An arginine on one of the target's helices lies in the middle of this site, within reach of both chains of an antibody Fv. The target is an HTH HARE-type domain-containing protein from Mucilaginibacter, possibly just one domain of it.

Target: MTHEQVIATLKTIADTGKPAGISKEDLQSLRGYNLIAPAEDEKTKAPGFALTKKGRVMLKANSK

Starting design: VH: EVQLVQSGAEVKKPGESLRISCKGSGYTFTDHFITWVRQMPGKGLEWMGRIFPGSGSTNYSPSFQGHVTISADKSISTAYLQWSSLKASDTAMYYCARLDLFTREVKEYWGQGTLVTVSS VL: DIQMTQSPSSLSASVGDRVTITCRASQSDQIVVNWYQQKPGKAPKLLIYADDTLLSGVPSRFSGSGSGTDFTLTISSLQPEDFATYYCQQLGLSPTSTFGQGTKVEIK

Predicted complex (target, then binder):
């Protein structure tokens, strides 16, 4: 993944809680770098992802 | 039950080819990286490379690029580490490993190791 | 390509001692570090994931910390079963990874 792809992916997960359109290979990389973690949707109990503190800091630093 | 089962010990001569295997079971083989790790006798761990079996994508440590080939056969849930021409310095224990990162509780799995001895 | 320099290479300690092992990355403050324990004749065992997260079943006397290029594994009160070799491993968005050279912890 490029830096731009990482930032776009973090924003999608932050906005939706879902890894839509993101490969499992890329998700495993983001998880391995500790930018995202498994999370459960509060309402549906469905599995998803949320940003970690590191992921939120990285997204904020690259937002306008 | 997740298991990584490696092929048996090998005794080879310099210049010979070799392929060792790592069979994964108890999980979706195509959804996780498999990593190969070398440990020479009495030495530390060395990260060799990885494969994502679902895509076939590989990444190698610069120290091993061009010396080994990592591959997988999805139909039998097996990853491979391969040399076209062994050196005496390839004498080592070789491990395959995977890390399960899709659950909140991180888990790790290692094969039992494959001892490769390369000598004249 | 990121090198991990682990120190000390070996140490001798008594049961009950506080043990500190360090790893320093050659570059990049955009990495995380995992810590492994290995006993003779066994595959490595992951203790700590992503700097400071203990795996299930790992005793609470193990802790990890660090940021930037400097990372630390601490054993607050060494136990007999903790005599082993410890390795750090760096991970990042780069698709490659590196282990430190290891630290052997021996009985004094």

All structures and outcomes here are unverified predictions from a structural model, not measurements. Numbering is sequential along each chain. Antibody residues are marked heavy-chain or light-chain, and unmarked residues are the target's. Each step is compared with the working design, the best so far.

## Step 1

Problem: Evaluate Y to Q at light-chain position 49: better binder, worse, or equivalent?

Solution: A better predicted binder, and the new working design. The framework tyrosine hydrogen-bonds to the R31 backbone, whereas glutamine only grazes R31 and G32. These contacts do not explain the gain.

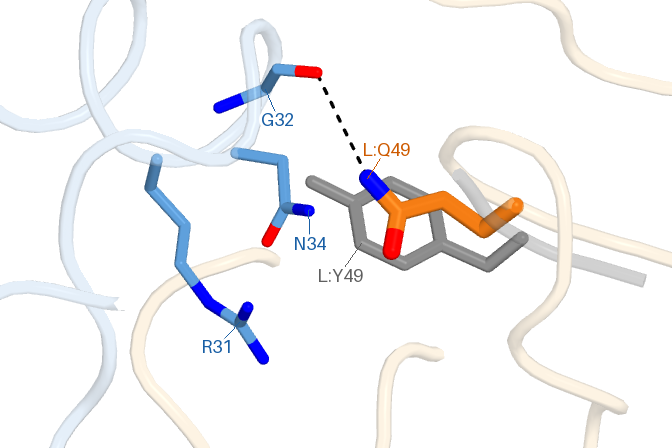
Light-chain Y to Q at position 49 near R31, G32 and N34, with the old side chain gray, the new orange and target residues blue. Here and below, any dashes link polar atoms that lie close in one sampled model; the discussion ignores those that don't recur across predictions.

## Step 2

Problem: Do heavy-chain F to L at position 102 and R to P at 104, with light-chain A to N at 50, impair binding?

Solution: No, predicted binding improves, and all three are kept. In heavy-chain CDR-H3, leucine trades phenylalanine's L27 and F49 contacts for K24, retaining Q28. Proline rests on P38, and its backbone and that of heavy-chain T103 hydrogen-bond to R31. The asparagine adds bonds to N34 and the R31 backbone. Removing a positive charge near R31 may help, but no mutation is isolated.

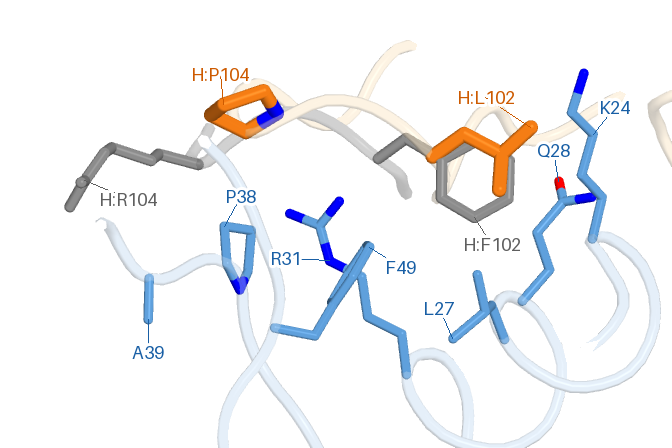
Heavy-chain F to L at position 102 and R to P at 104, with K24, Q28, R31, P38 and F49.

## Step 3

Problem: Does F to L at heavy-chain position 33 gain or lose affinity?

Solution: It loses predicted affinity and is dropped. The ring lies against E25 and Q28, while leucine hardly reaches Q28. Heavy-chain H32 also loses its Q28 hydrogen bond, suggesting that the ring supports its neighbour.

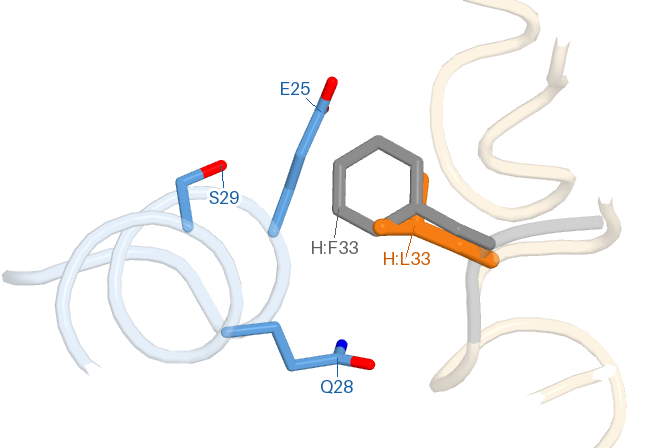
Heavy-chain F to L at position 33, with E25, Q28 and S29.

## Step 4

Problem: Should S to R at heavy-chain position 57 be avoided?

Solution: Not necessarily; it is predicted to be neutral, and the working design stands. A salt bridge replaces serine's hydrogen bond to E25, while light-chain N50 loses its bond to N34. Either polar partner seems to satisfy E25.

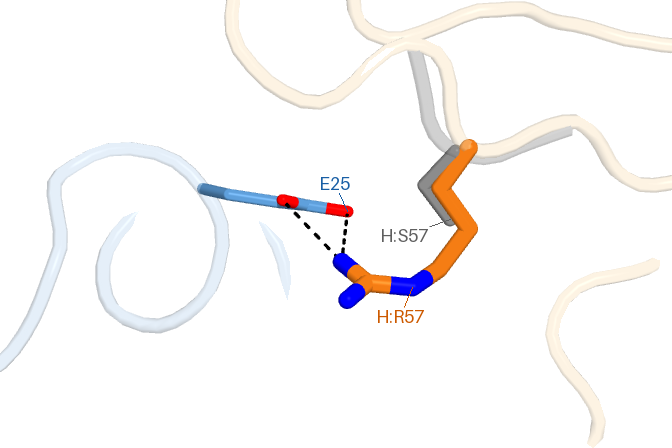
Heavy-chain S to R at position 57, with E25.

## Step 5

Problem: Suppose light-chain position 92 changes from G to A. Is the binder poorer?

Solution: No, it is modelled as about as good, and is not adopted. Both residues merely brush Y33, so the added methyl apparently finds little to do.

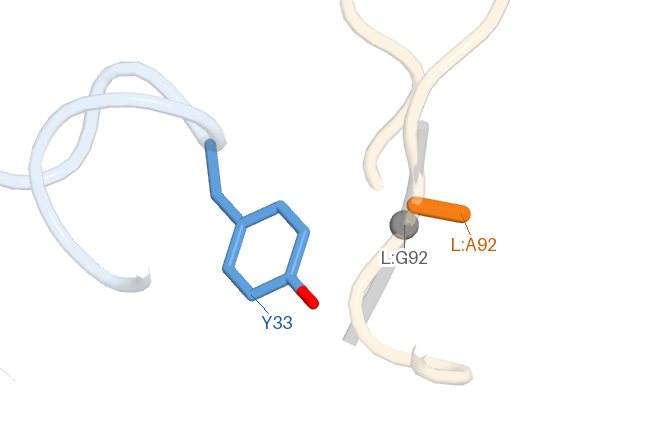
Light-chain G to A at position 92, with Y33.

## Step 6

Problem: True or false: D to R at heavy-chain position 31 strengthens binding.

Solution: False; predicted binding is far weaker, so aspartate stays. It forms a salt bridge with K24, and its backbone bonds to Q28. The variant has no reliable pose, plausibly because arginine sets positive charge against that lysine.

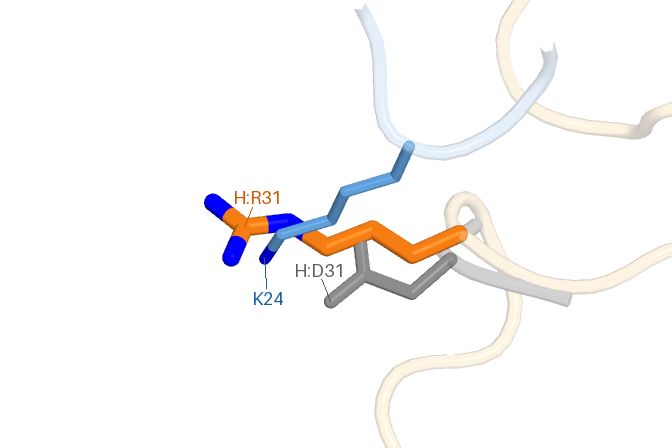
Heavy-chain D to R at position 31, overlaid on the earlier pose, with K24.

## Step 7

Problem: Evaluate I to E at light-chain position 31: better, worse, or equivalent?

Solution: Equivalent in the prediction, and not kept. Isoleucine bonds to K54 through its backbone. Glutamate makes only glancing contact and no salt bridge, so a nearby opposite charge does not guarantee pairing.

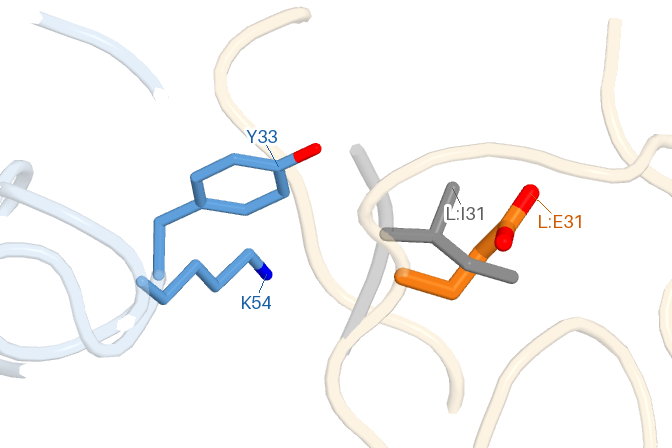
Light-chain I to E at position 31, with Y33 and K54.

## Step 8

Problem: Do heavy-chain F to R at position 52, with light-chain Q to F at 30 and L to Y at 91, impair binding?

Solution: Yes, predicted binding is severely impaired, and the set is rejected. No dependable pose emerges. Previously, the phenylalanine covered K24 and E25, the glutamine's backbone bonded to K54, and the leucine skimmed G32. Charge beside K24 or bulk beside G32 could be responsible.

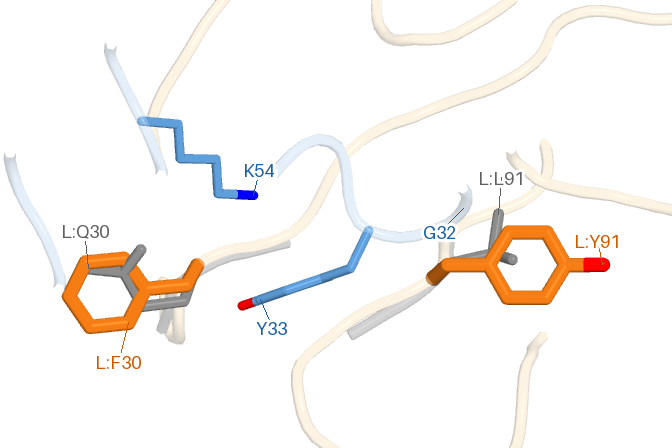
Light-chain Q to F at position 30 and L to Y at 91, overlaid on the earlier pose, with G32, Y33 and K54.

## Step 9

Problem: Do heavy-chain F to Y at position 52, with light-chain Q to F at 30 and L to S at 91, gain or lose affinity?

Solution: Neither; predicted affinity is conserved, and the working design stands. Tyrosine keeps a ring on E25 and bonds to its backbone, phenylalanine meets M58, and serine bonds to the G32 backbone. Light-chain D51 pairs with K54, but heavy-chain S57 releases E25. Light-chain F30 is tolerated here, which points to the other mutations in step 8.

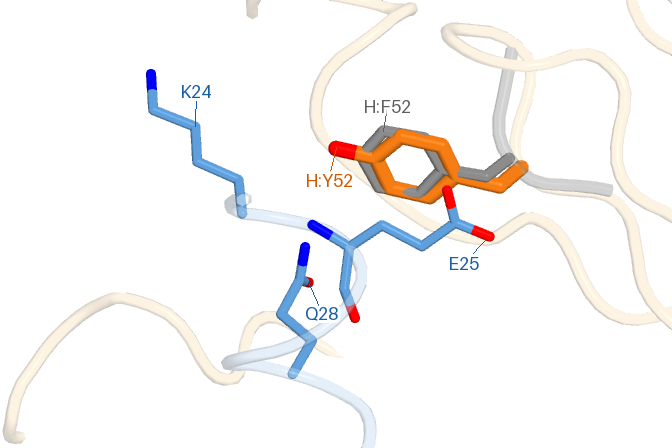
Heavy-chain F to Y at position 52, with K24, E25 and Q28.

## Step 10

Problem: Should heavy-chain F to Y at position 52 and S to D at 55, with light-chain L to M at 93, be avoided?

Solution: Yes, predicted binding drops sharply, and the set is discarded. The antibody adopts a different pose: tyrosine and aspartate leave E25 for K64, and methionine meets V57 and K60 instead of V6, Y33 and M58. Since step 9 tolerates the tyrosine, repulsion between aspartate and E25 is a plausible, unproven cause.

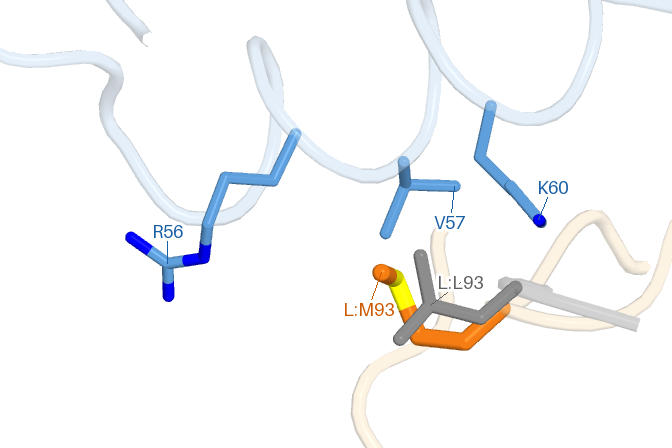
Light-chain L to M at position 93, with the old binder overlaid on the new pose, near R56, V57 and K60.

## Step 11

Problem: Suppose light-chain position 50 changes from N to A. Is the binder poorer?

Solution: No, it is predicted to be about as good; asparagine stays. Alanine still rests on N34 without the hydrogen bonds to N34 and R31. The gain in step 2 therefore probably comes from the heavy-chain pair.

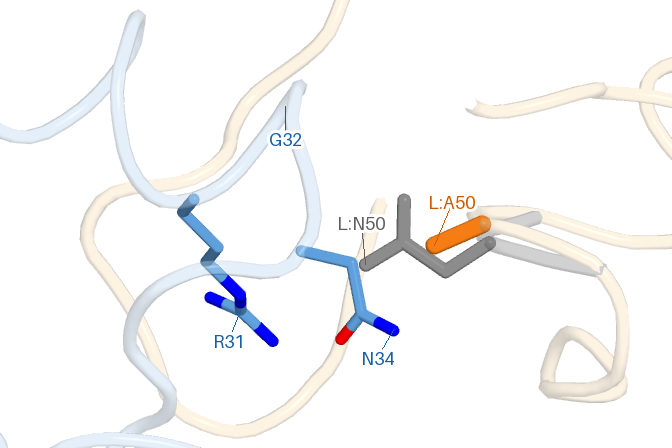
Light-chain N to A at position 50, with R31, G32 and N34.

## Step 12

Problem: True or false: L to K at heavy-chain position 101 strengthens binding.

Solution: False; modelled binding is much weaker, and lysine is rejected. Leucine's packing against Q28 and R31 disappears, though the backbone bonds to both. Heavy-chain P104 and light-chain N50 lose their bonds with R31. A long, positive side chain probably sits badly beside that arginine.

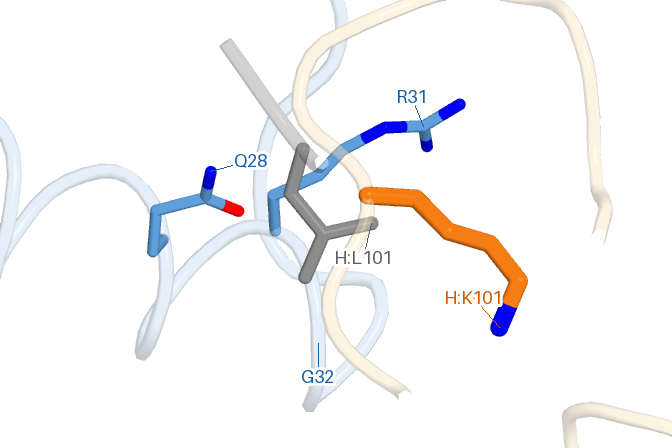
Heavy-chain L to K at position 101, with Q28, R31 and G32.

## Step 13

Problem: Evaluate heavy-chain F to L at position 33, with light-chain N to D at 50 and L to K at 93: better, worse, or equivalent?

Solution: A worse predicted binder, not carried forward. Aspartate gains a salt bridge with R31, but lysine gives up the hydrophobic contacts with V6 and M58 and scarcely reaches Y33. Heavy-chain D31 and H32 lose their Q28 bonds. Removing the ring is already harmful in step 3 and may suffice here.

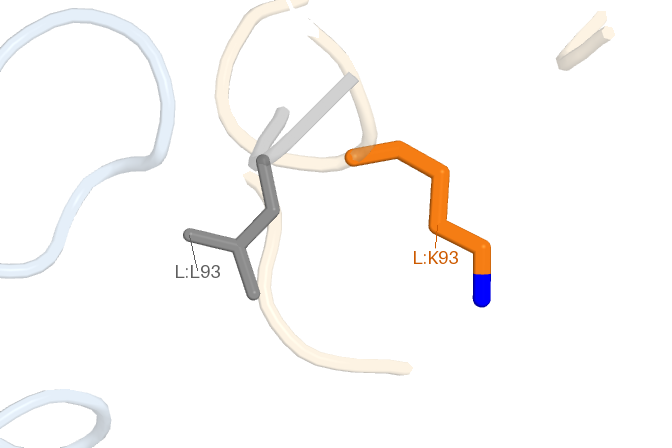
Light-chain L to K at position 93, with the old binder overlaid on the new pose and no target residue close enough to draw.

## Step 14

Problem: Do heavy-chain L to E at position 102, with light-chain I to Y at 31 and Q to G at 49, impair binding?

Solution: Yes, predicted binding is impaired, and none is kept. Tyrosine gains a hydrogen bond to H3 and contacts with V6, Y33, L35 and M58, while glycine makes no lasting contact. Glutamate abandons leucine's place on K24 and Q28, and heavy-chain T103 and P104 release R31. Loosening this loop may outweigh the tyrosine's gains.

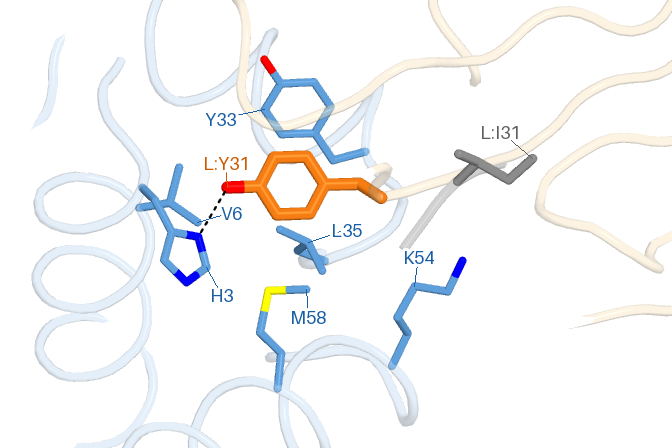
Light-chain I to Y at position 31, with H3, V6, Y33, L35, K54 and M58.

## Step 15

Problem: Do heavy-chain S to R at position 57 and L to S at 101, with light-chain L to N at 91, gain or lose affinity?

Solution: They gain predicted affinity and enter the working design. Arginine lies along E25 in a salt bridge, serine's backbone bonds to Q28 and R31, and asparagine, like leucine, only skims G32. Heavy-chain D100 now meets Q28, and heavy-chain L102 reaches F49. The arginine is neutral alone, so the other mutations or the combination probably matter. Serine makes the same backbone bonds as step 12's lysine, suggesting that charge or length was the trouble there.

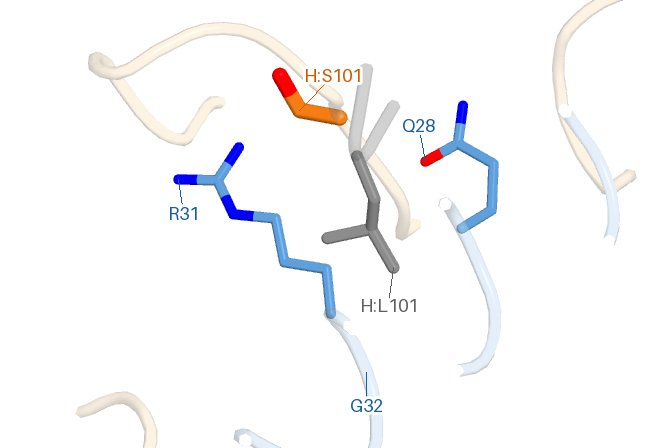
Heavy-chain L to S at position 101, with Q28, R31 and G32.

## Step 16

Problem: Should heavy-chain F to R at position 52, S to Y at 55 and T to E at 103 be avoided?

Solution: Yes, predicted binding falls steeply, and all are dropped. No trustworthy pose remains. The original residues supply packing on K24 and E25, a hydrogen bond to E25 and a backbone bond to R31, respectively. Heavy-chain R52 also appears in step 8, making it a suspect, though it is never tested alone.

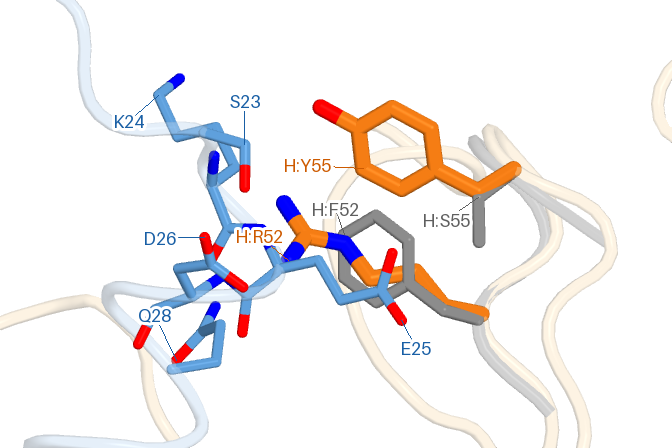
Heavy-chain F to R at position 52 and S to Y at 55, overlaid on the earlier pose, with K24, E25 and Q28.

## Step 17

Problem: Suppose heavy-chain D to W at position 100 and P to G at 104 accompany light-chain V to P at 32. Is the binder poorer?

Solution: Yes, far poorer in the prediction, so the working design stands. Tryptophan meets G32 and both new heavy-chain residues make backbone bonds, but glycine loses the P38 contact. The light-chain proline touches K54 instead of valine's Y33 and N34, and heavy-chain L102 leaves F49. Lost packing may explain the drop, though blame cannot be divided.

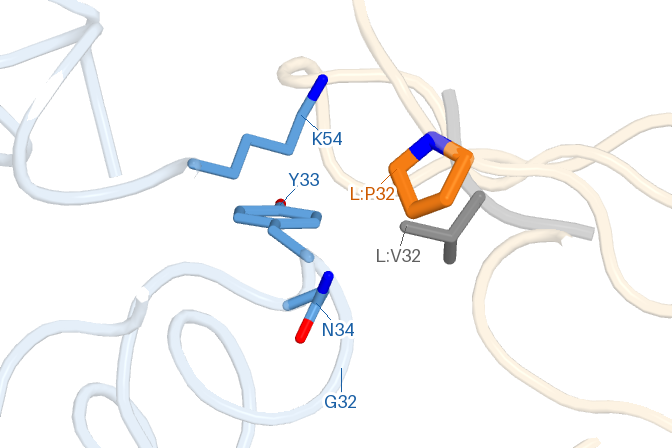
Light-chain V to P at position 32, with G32, Y33, N34 and K54.

## What the target wants

The best design combines steps 1, 2 and 15. It has a confidently modelled interface and is predicted to bind far better than the start.

Final design: VH: EVQLVQSGAEVKKPGESLRISCKGSGYTFTDHFITWVRQMPGKGLEWMGRIFPGSGRTNYSPSFQGHVTISADKSISTAYLQWSSLKASDTAMYYCARLDSLTPEVKEYWGQGTLVTVSS VL: DIQMTQSPSSLSASVGDRVTITCRASQSDQIVVNWYQQKPGKAPKLLIQNDDTLLSGVPSRFSGSGSGTDFTLTISSLQPEDFATYYCQQNGLSPTSTFGQGTKVEIK

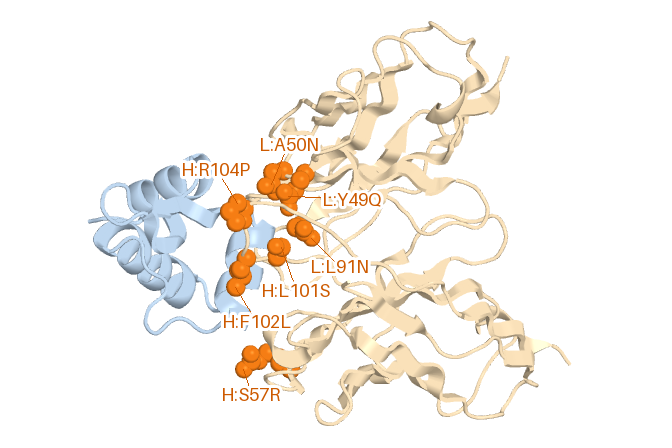
The final complex, with the target pale blue, the binder pale orange and side chains changed from the start as orange spheres.

Around K24, E25 and Q28, the predictions favor an acid at heavy-chain position 31, aromatic rings at 33 and 52, and hydrogen-bond donors at 55 and 57. Along Q28 and R31, they favor backbone bonding from heavy-chain S101 and T103, with heavy-chain L102 against L27 and F49 and heavy-chain P104 on P38, although these residues are supported mainly in combination.

Nonpolar light-chain V32 and L93 cover Y33, and glutamine is preferred to tyrosine at light-chain position 49. Light-chain positions 31, 50 and 92 tolerate the single mutations tried.

The predictions argue against positive charge at heavy-chain positions 31 and 101 and against leucine at heavy-chain 33. Less certainly, they disfavor heavy-chain R52, D55 and E102, and trading established packing for extra polar contacts.